# Nanobody designs against an Ancylostoma SEA domain-containing protein

Target, a SEA domain-containing protein from Ancylostoma (possibly a single domain): MLRLLYLLFVARTVLSCAPGTGNDIATMTLRTNSHHSYSNPYYYTSRVEQEMRKLFRAHNINYDPNFVRITTRGENDKLVVTVQAYSVDCGRAPDFMSKLRRQIGDLIQSGHVSCSNGMEFNV

Starting nanobody binder, numbered sequentially along the chain: QVQLVETGGGLVQPGGSLKLSCAASGSISSIMAVGWYRQAPGKQRELVATMYNDGSILAEDSVKGRFTISRDNAKNTVYLQMNSLKPEDTAVYYCNAKIGEGEYYDYWGQGTQVTVSS

Modelled complex:
């Protein structure tokens, strides 16, 4: 009984954060310390995706790449990584983004999240 | 235009080894990363290991310590040495090349089957 309730609670909580499980769009802007012109953008997009997949695996959530777009741009000569997550529940986004920030802390200086529901926060 | 040719797949027993090769040809000066992805039946294609043009490597945690990516620049060939193979490593392995700056193109090989069976 108790273990079943725990599993159901964990699955419910984590699934509400996964792309493709909600109705919001979240945009995460990750500012790196790396110079845009001398950085390999593929390393950064691949590293961010790898860490997202690790988080999803740790919570038994399926990662659907059709609901996530990861791109790069230059801003003030710095490389910026943008993650757009579609069909998410932004109410759970702060916890997920905080965990992601810890996993990629060696790559980024700061992060900002904006959500279609009006939420904004820094990580 | 980039062409990628994989070789080295096959059937192997658990604990065995295989070495995959990916030879790149064509307009290769624009290649920024070369690596390996795999897809098992009913699963999404996933990163195995990629080598970037600055020498950095990104690999999936489940293969670290068992798989080694390396490059022969003279032959424009990237290798994946796979040791201590497990049934979970059974998949089609694809070579992937990432092209250009600011505009993202991927080229894929045709894939080579790796089967790890007891």
């Amino acid at each position: 009984m108790l273990r079943l309730l725990y599993l159901l609670f964990v699955a419910r909580t984590v699934l509400s954060c996964a792309p493709g499980t909600g109705n919001d769009i979240a945009t995460m802007t990750l500012r790196t310390n790396s110079h845009h012109s001398y950085s390999n953008p593929y390393y950064y997009t691949s590293r961010v995706e790898q860490e997202m997949r690790k988080l999803f695996r740790a919570h038994n959530i399926n990662y659907d790449p059709n609901f996530v777009r990861i791109t790069t741009r230059g801003e003030n000569d710095k490389l910026v990584v943008t993650v757009q997550a579609y069909s998410v529940d932004c109410g759970r986004a702060p916890d997920f983004m905080s965990k992601l920030r810890r996993q990629i802390g060696d790559l980024i200086q700061s992060g900002h999240v904006s959500c279609s529901n009006g939420m904004e926060f820094n990580v | 235009q980039v062409q990628l040719v994989e070789t080295g797949g096959g059937l192997v027993q658990p604990g065995g080894s295989l070495k995959l090769s990916c030879a790149a040809s064509g307009s290769i000066s624009s290649i920024m990363a070369v690596g390996w992805y795999r897809q098992a039946p009913g699963k999404q294609r996933e990163l195995v290991a990629t080598m970037y043009n600055d020498g950095s490597i990104l690999a999936e945690d489940s293969v670290k310590g068992r798989f080694t990516i390396s490059r022969d620049n003279a032959k424009n060939t990237v290798y994946l040495q796979m040791n201590s193979l497990k049934p979970e490593d059974t998949a089609v392995y694809y070579c992937n090349a990432k092209i250009g700056e600011g505009e993202y193109y991927d080229y894929w090989g045709q894939g080579t089957q790796v089967t790890v069976s007891s």

All structures and effects on binding were computed, and none was measured.

## Design 1: N to S at position 53 and L to E at position 58

In the binder's CDR2, N53 hydrogen-bonded to target N40, and L58 lay against the target's helical S46, R47 and Q50. Changing them to S and E made predicted binding much weaker than for the parent, here the starting nanobody. No reliable complex emerged. Serine may have fallen short of N40, or glutamate may have suited the leucine's site poorly.

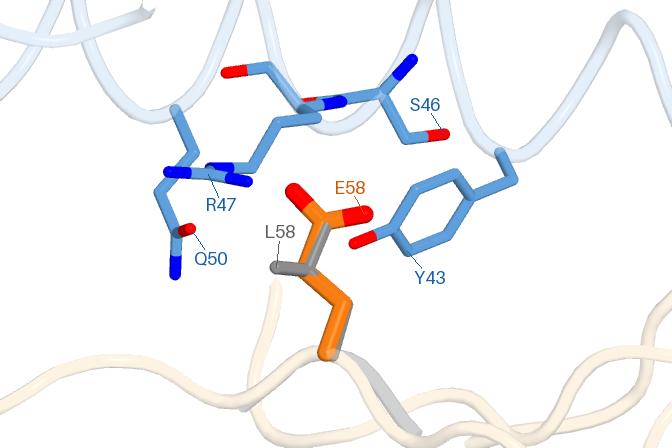
L to E at position 58, superposed on the parent's pose near Y43, S46, R47 and Q50, with the old side chain gray, the new one orange and target residues blue. Here and below, any dashes link polar atoms that lie close in one sampled model; some don't hold up in repeat predictions, and the text doesn't count them.

## Design 2: Y to W at position 52

Binder Y52, in CDR2, rested against target N40, Y42 and Y43 and hydrogen-bonded to S46. Following its change to W, the target was predicted to be bound far worse than by the parent. The binder could not be placed with confidence. Tryptophan is larger and lacks a hydroxyl, so the site probably depended on tyrosine's shape and hydrogen bonding.

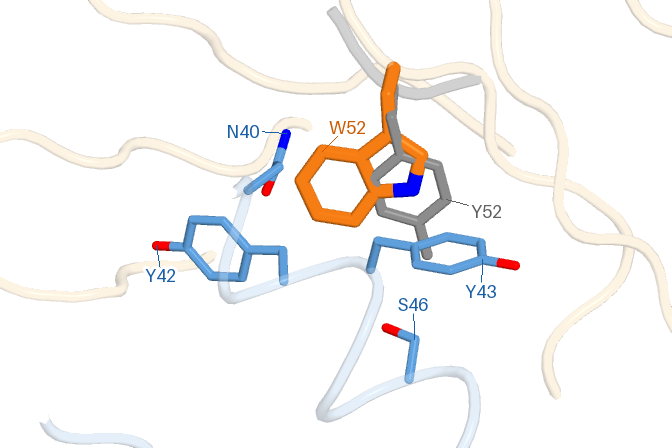
Y to W at position 52, superposed on the parent's pose near target N40, Y42, Y43 and S46.

## Design 3: A to T at position 59

Binder A59, in CDR2, formed a backbone hydrogen bond with target Q50. The computed reading of its change to T was probably no real difference in affinity. T59 kept that bond, which needs no particular side chain, and binder S56 gained contact with target Y43 without evident benefit. The parent was retained.

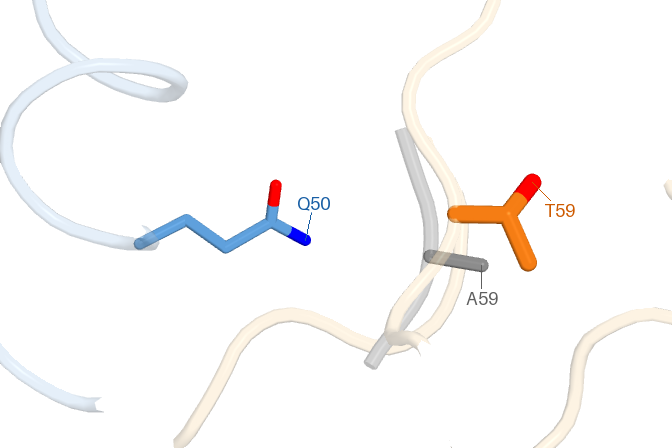
A to T at position 59, with target Q50.

## Design 4: M to P at position 32 and I to L at position 99

Binder M32, in CDR1, contacted target N40 and Y42 and made a backbone hydrogen bond to N40, while the backbone of I99, in CDR3, bonded to Y42. After the changes to P and L, predicted affinity was far lower. The binding arrangement was uncertain. Proline restricts the backbone and has no amide hydrogen, which could have disrupted the bond to N40, although L99 may also have contributed.

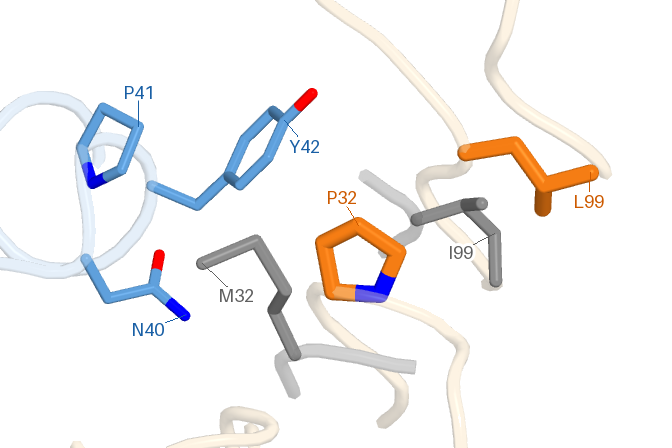
M to P at position 32 and I to L at position 99, with target N40, P41 and Y42.

## Design 5: L to Y at position 58 and Y to W at position 105

Binder L58 sat on target S46, R47 and Q50, and Y105, in CDR3, hydrogen-bonded through its backbone to Y42. The variant carrying Y58 and W105 had much lower predicted affinity than the parent. It yielded no dependable pose. Both side chains had grown, and either might have crowded its surroundings.

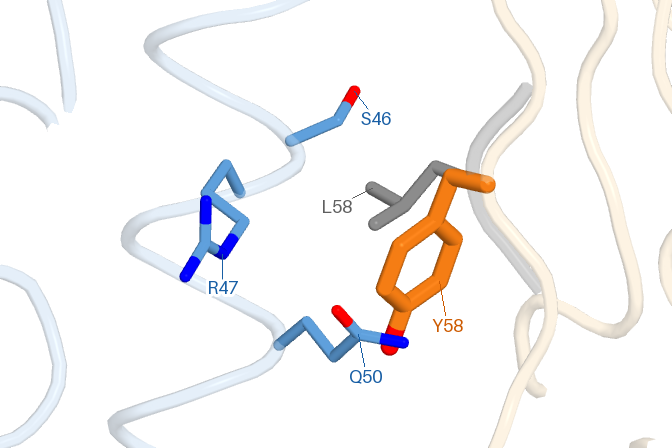
L to Y at position 58, superposed on the parent's pose near target S46, R47 and Q50.

## Design 6: L to Y at position 58 and G to D at position 100

Binder L58, on the target helix, again became Y, and G100, a CDR3 residue that only grazed target Y42, became D. Together they made modelled binding far weaker. The complex was again unresolved. The shared Y58 suggested that an aromatic ring fitted the leucine's site poorly, but it was never tested alone, and losing glycine's flexibility could also have mattered.

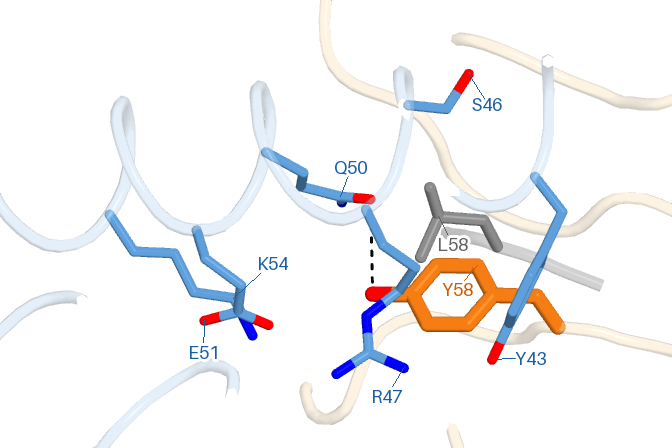
L to Y at position 58, with target Y43, S46, R47, Q50, E51 and K54.

## Design 7: Y to K at position 52 and Y to F at position 104

Binder Y52 engaged target N40, Y42, Y43 and S46, while Y104, in CDR3, leaned on P41 and Y42. Following the changes to K and F, the target was expected to be bound much worse than by the parent. No trustworthy placement was found. F104 removed only a hydroxyl, whereas K52 replaced a well-surrounded ring with a flexible, charged chain. Given the result with W52, position 52 was the likelier cause.

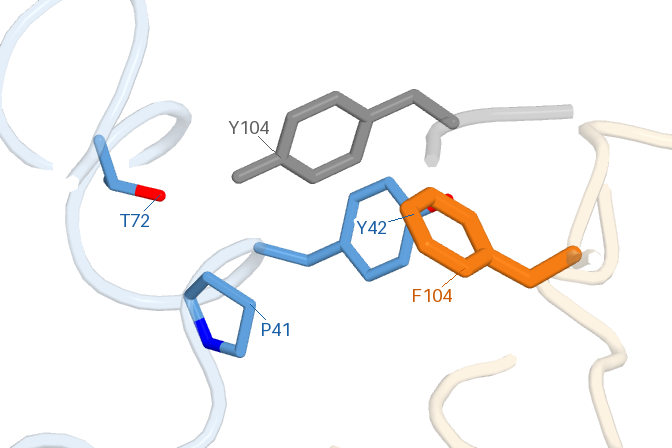
Y to F at position 104, superposed on the parent's pose near target P41, Y42 and T72.

## Design 8: K to R at position 98

Binder K98, in CDR3, lay against target Y42. The computed verdict on its change to R was a probable large loss in affinity. The model settled on no credible complex. Since the positive charge was preserved, arginine's broader guanidinium group may have fitted poorly beside Y42.

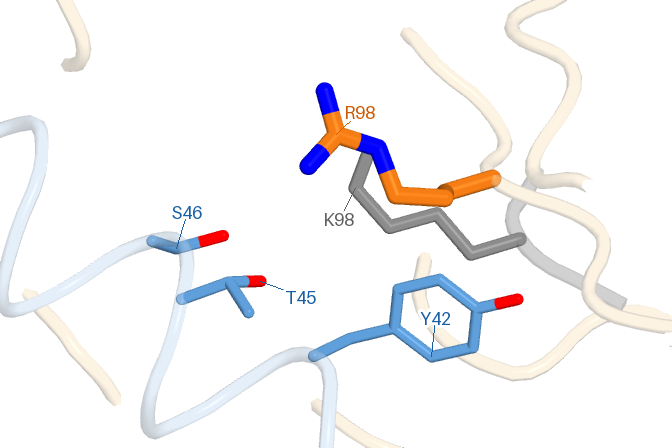
K to R at position 98, with target Y42, T45 and S46.

## Design 9: K to R at position 98 and Y to L at position 104

Binder K98 and Y104 both touched target Y42, and Y104 also reached P41. After their changes to R and L, predicted affinity was far below the parent's. The pose was again unreliable. R98 alone had produced such a loss, so the result said little about L104 except that it did not compensate.

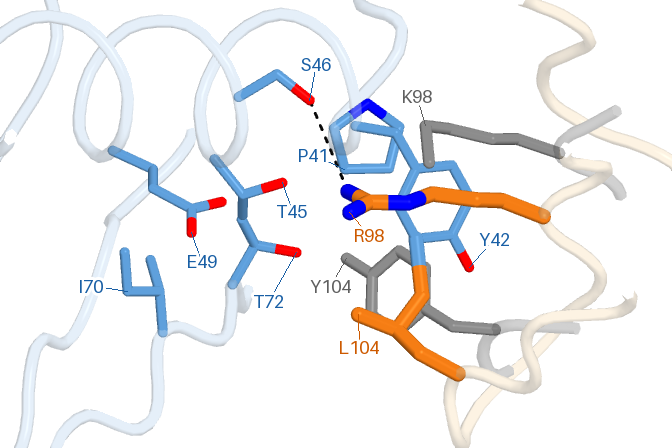
K to R at position 98 and Y to L at position 104, with target P41, Y42, T45, S46, E49, I70 and T72.

## Design 10: A to S at position 59 and Y to I at position 104

Binder A59 held target Q50 through its backbone, and Y104 contacted P41 and Y42. The variant with S59 and I104 had higher predicted affinity and became the parent.

S59 kept the bond to Q50, and I104 touched Y42 but no longer P41. Binder S56 and L58 gained contact with target Y43, while I99 lost its backbone bond to Y42. The smaller, branched isoleucine may have let CDR2 settle closer to the helix, but neither change was isolated.

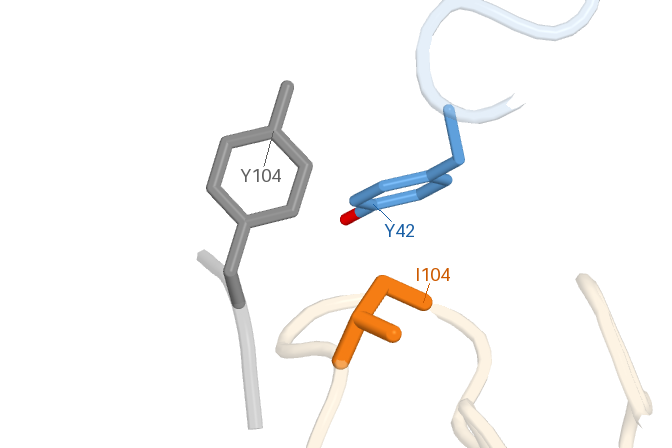
Y to I at position 104 beside target Y42, with the previous binder superposed on the new pose.

## Design 11: L to S at position 58 and S to D at position 59

Binder L58 now spanned target Y43, S46, R47 and Q50, next to the backbone bond from S59 to Q50. Changing them to S and D made predicted binding much weaker. No convincing complex was obtained. Serine would remove most of leucine's nonpolar surface, a plausible cause, although the new charge at position 59 could not be excluded.

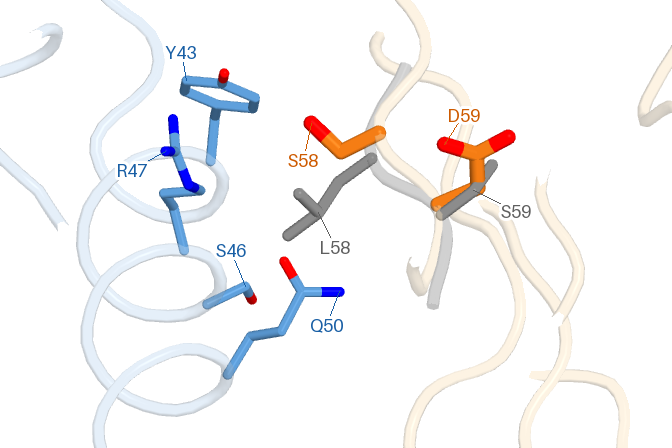
L to S at position 58 and S to D at position 59, superposed on the parent's pose near target Y43, S46, R47 and Q50.

## Design 12: S to L at positions 56 and 59

In CDR2, binder S56 touched target Y43 and S59 bonded to Q50. Following both changes to L, the target was predicted to be bound far worse than by the parent. The binder shifted, and neither leucine held a stable contact with the target. One or both positions may have been unable to accommodate a bulky nonpolar group.

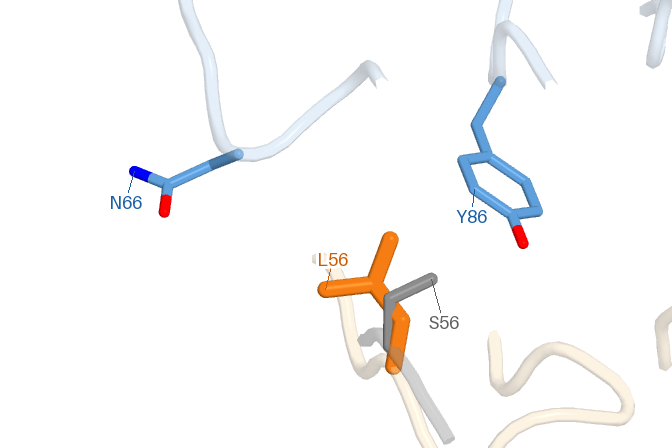
S to L at position 56 with target N66 and Y86, the previous binder superposed on the new pose.

## Design 13: D to L at position 54

Binder D54, in CDR2, made only marginal contact with target N40. The prediction for its change to L was a probable steep loss in affinity. The binder's placement became uncertain. So slight a contact did not explain this, though aspartate may have helped shape the CDR2 turn.

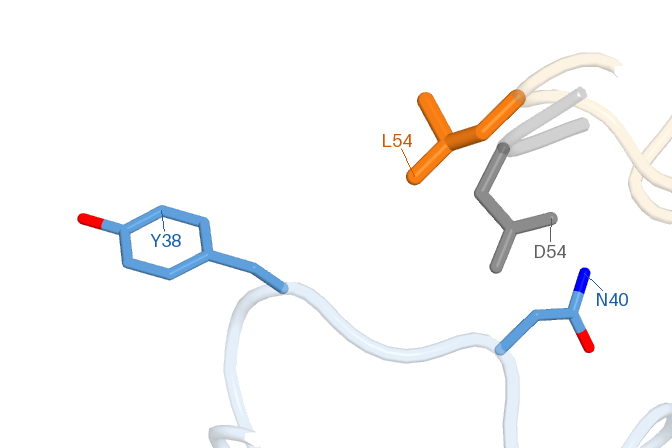
D to L at position 54, superposed on the parent's pose near target Y38 and N40.

## Design 14: S to N at position 56

Binder S56 rested on target Y43. After its change to N, predicted affinity was higher, and this design became the parent. N56 stayed against Y43, while binder D54 now pressed against target N40 and hydrogen-bonded to its backbone. Asparagine is polar and suits turns, so it may have steadied CDR2 in a shape that brought D54 to the target.

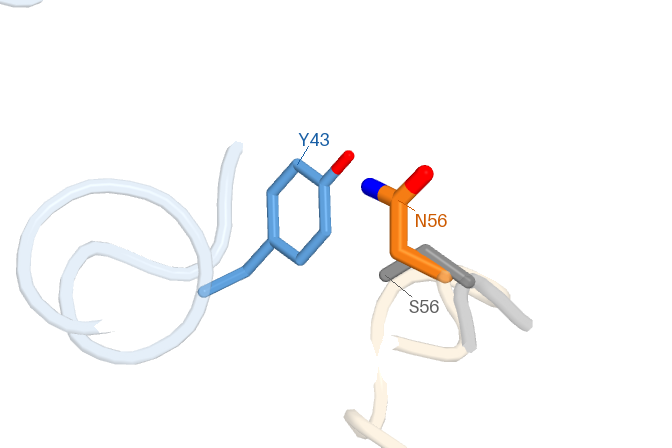
S to N at position 56, with target Y43.

## Design 15: I to V at position 57

Binder I57, in CDR2, only brushed target Y43. The V57 variant had predicted affinity similar to that of the parent, which was retained. Valine remained just as peripheral, suggesting that the lost methyl group had contributed little.

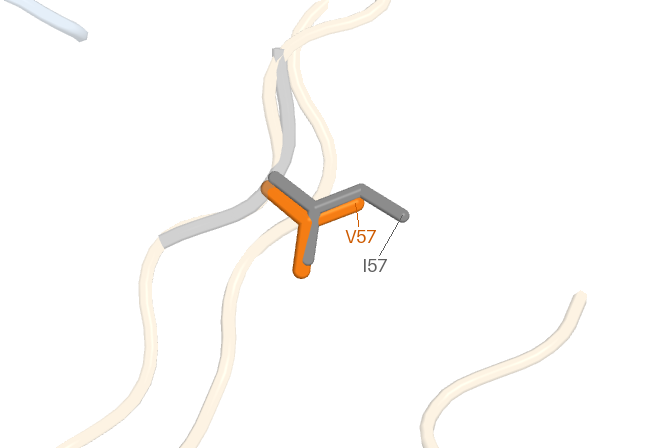
I to V at position 57, with no target residue near enough to be drawn.

## Final design and the target's preferences

The best overall was design 14, carrying S to N at position 56, A to S at position 59 and Y to I at position 104. Its predicted binding was far better than the starting nanobody's, although the modelled interface was only moderately confident.

Final sequence: QVQLVETGGGLVQPGGSLKLSCAASGSISSIMAVGWYRQAPGKQRELVATMYNDGNILSEDSVKGRFTISRDNAKNTVYLQMNSLKPEDTAVYYCNAKIGEGEIYDYWGQGTQVTVSS

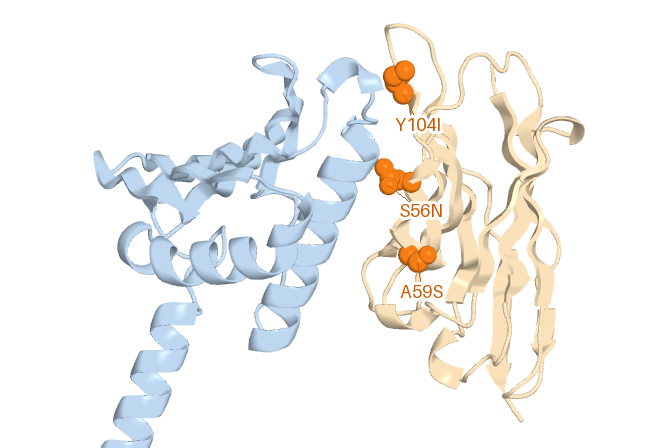
The final complex, with the target pale blue, the binder pale orange and side chains that differ from the start as orange spheres.

The predictions favored a binder that gripped target N40 and the helical face from Y42 to Q50, mainly through CDR2. Tyrosine at binder position 52 supplied both an aromatic surface and a hydrogen bond to S46, and leucine at 58 covered the helix. Polar N53 and D54 bonded to N40, while N56 met Y43. Small side chains at 59 were compatible with the backbone bond to Q50. Binder M32, K98 and I104 surrounded target Y42, with M32 also bonding to N40. In the framework, binder E60 and D61 formed salt bridges with target R57 and K54, and Q44 hydrogen-bonded to R53 and the Y63 backbone, though these positions were never varied.

The predictions argued most directly against tryptophan at binder position 52, leucine at 54 and arginine at 98. Proline at 32, replacements of L58, leucine at 56, and leucine or aspartate at 59 also appeared unfavorable, but only in paired changes. Overall, they favored preserving the central side chains and making modest adjustments around them.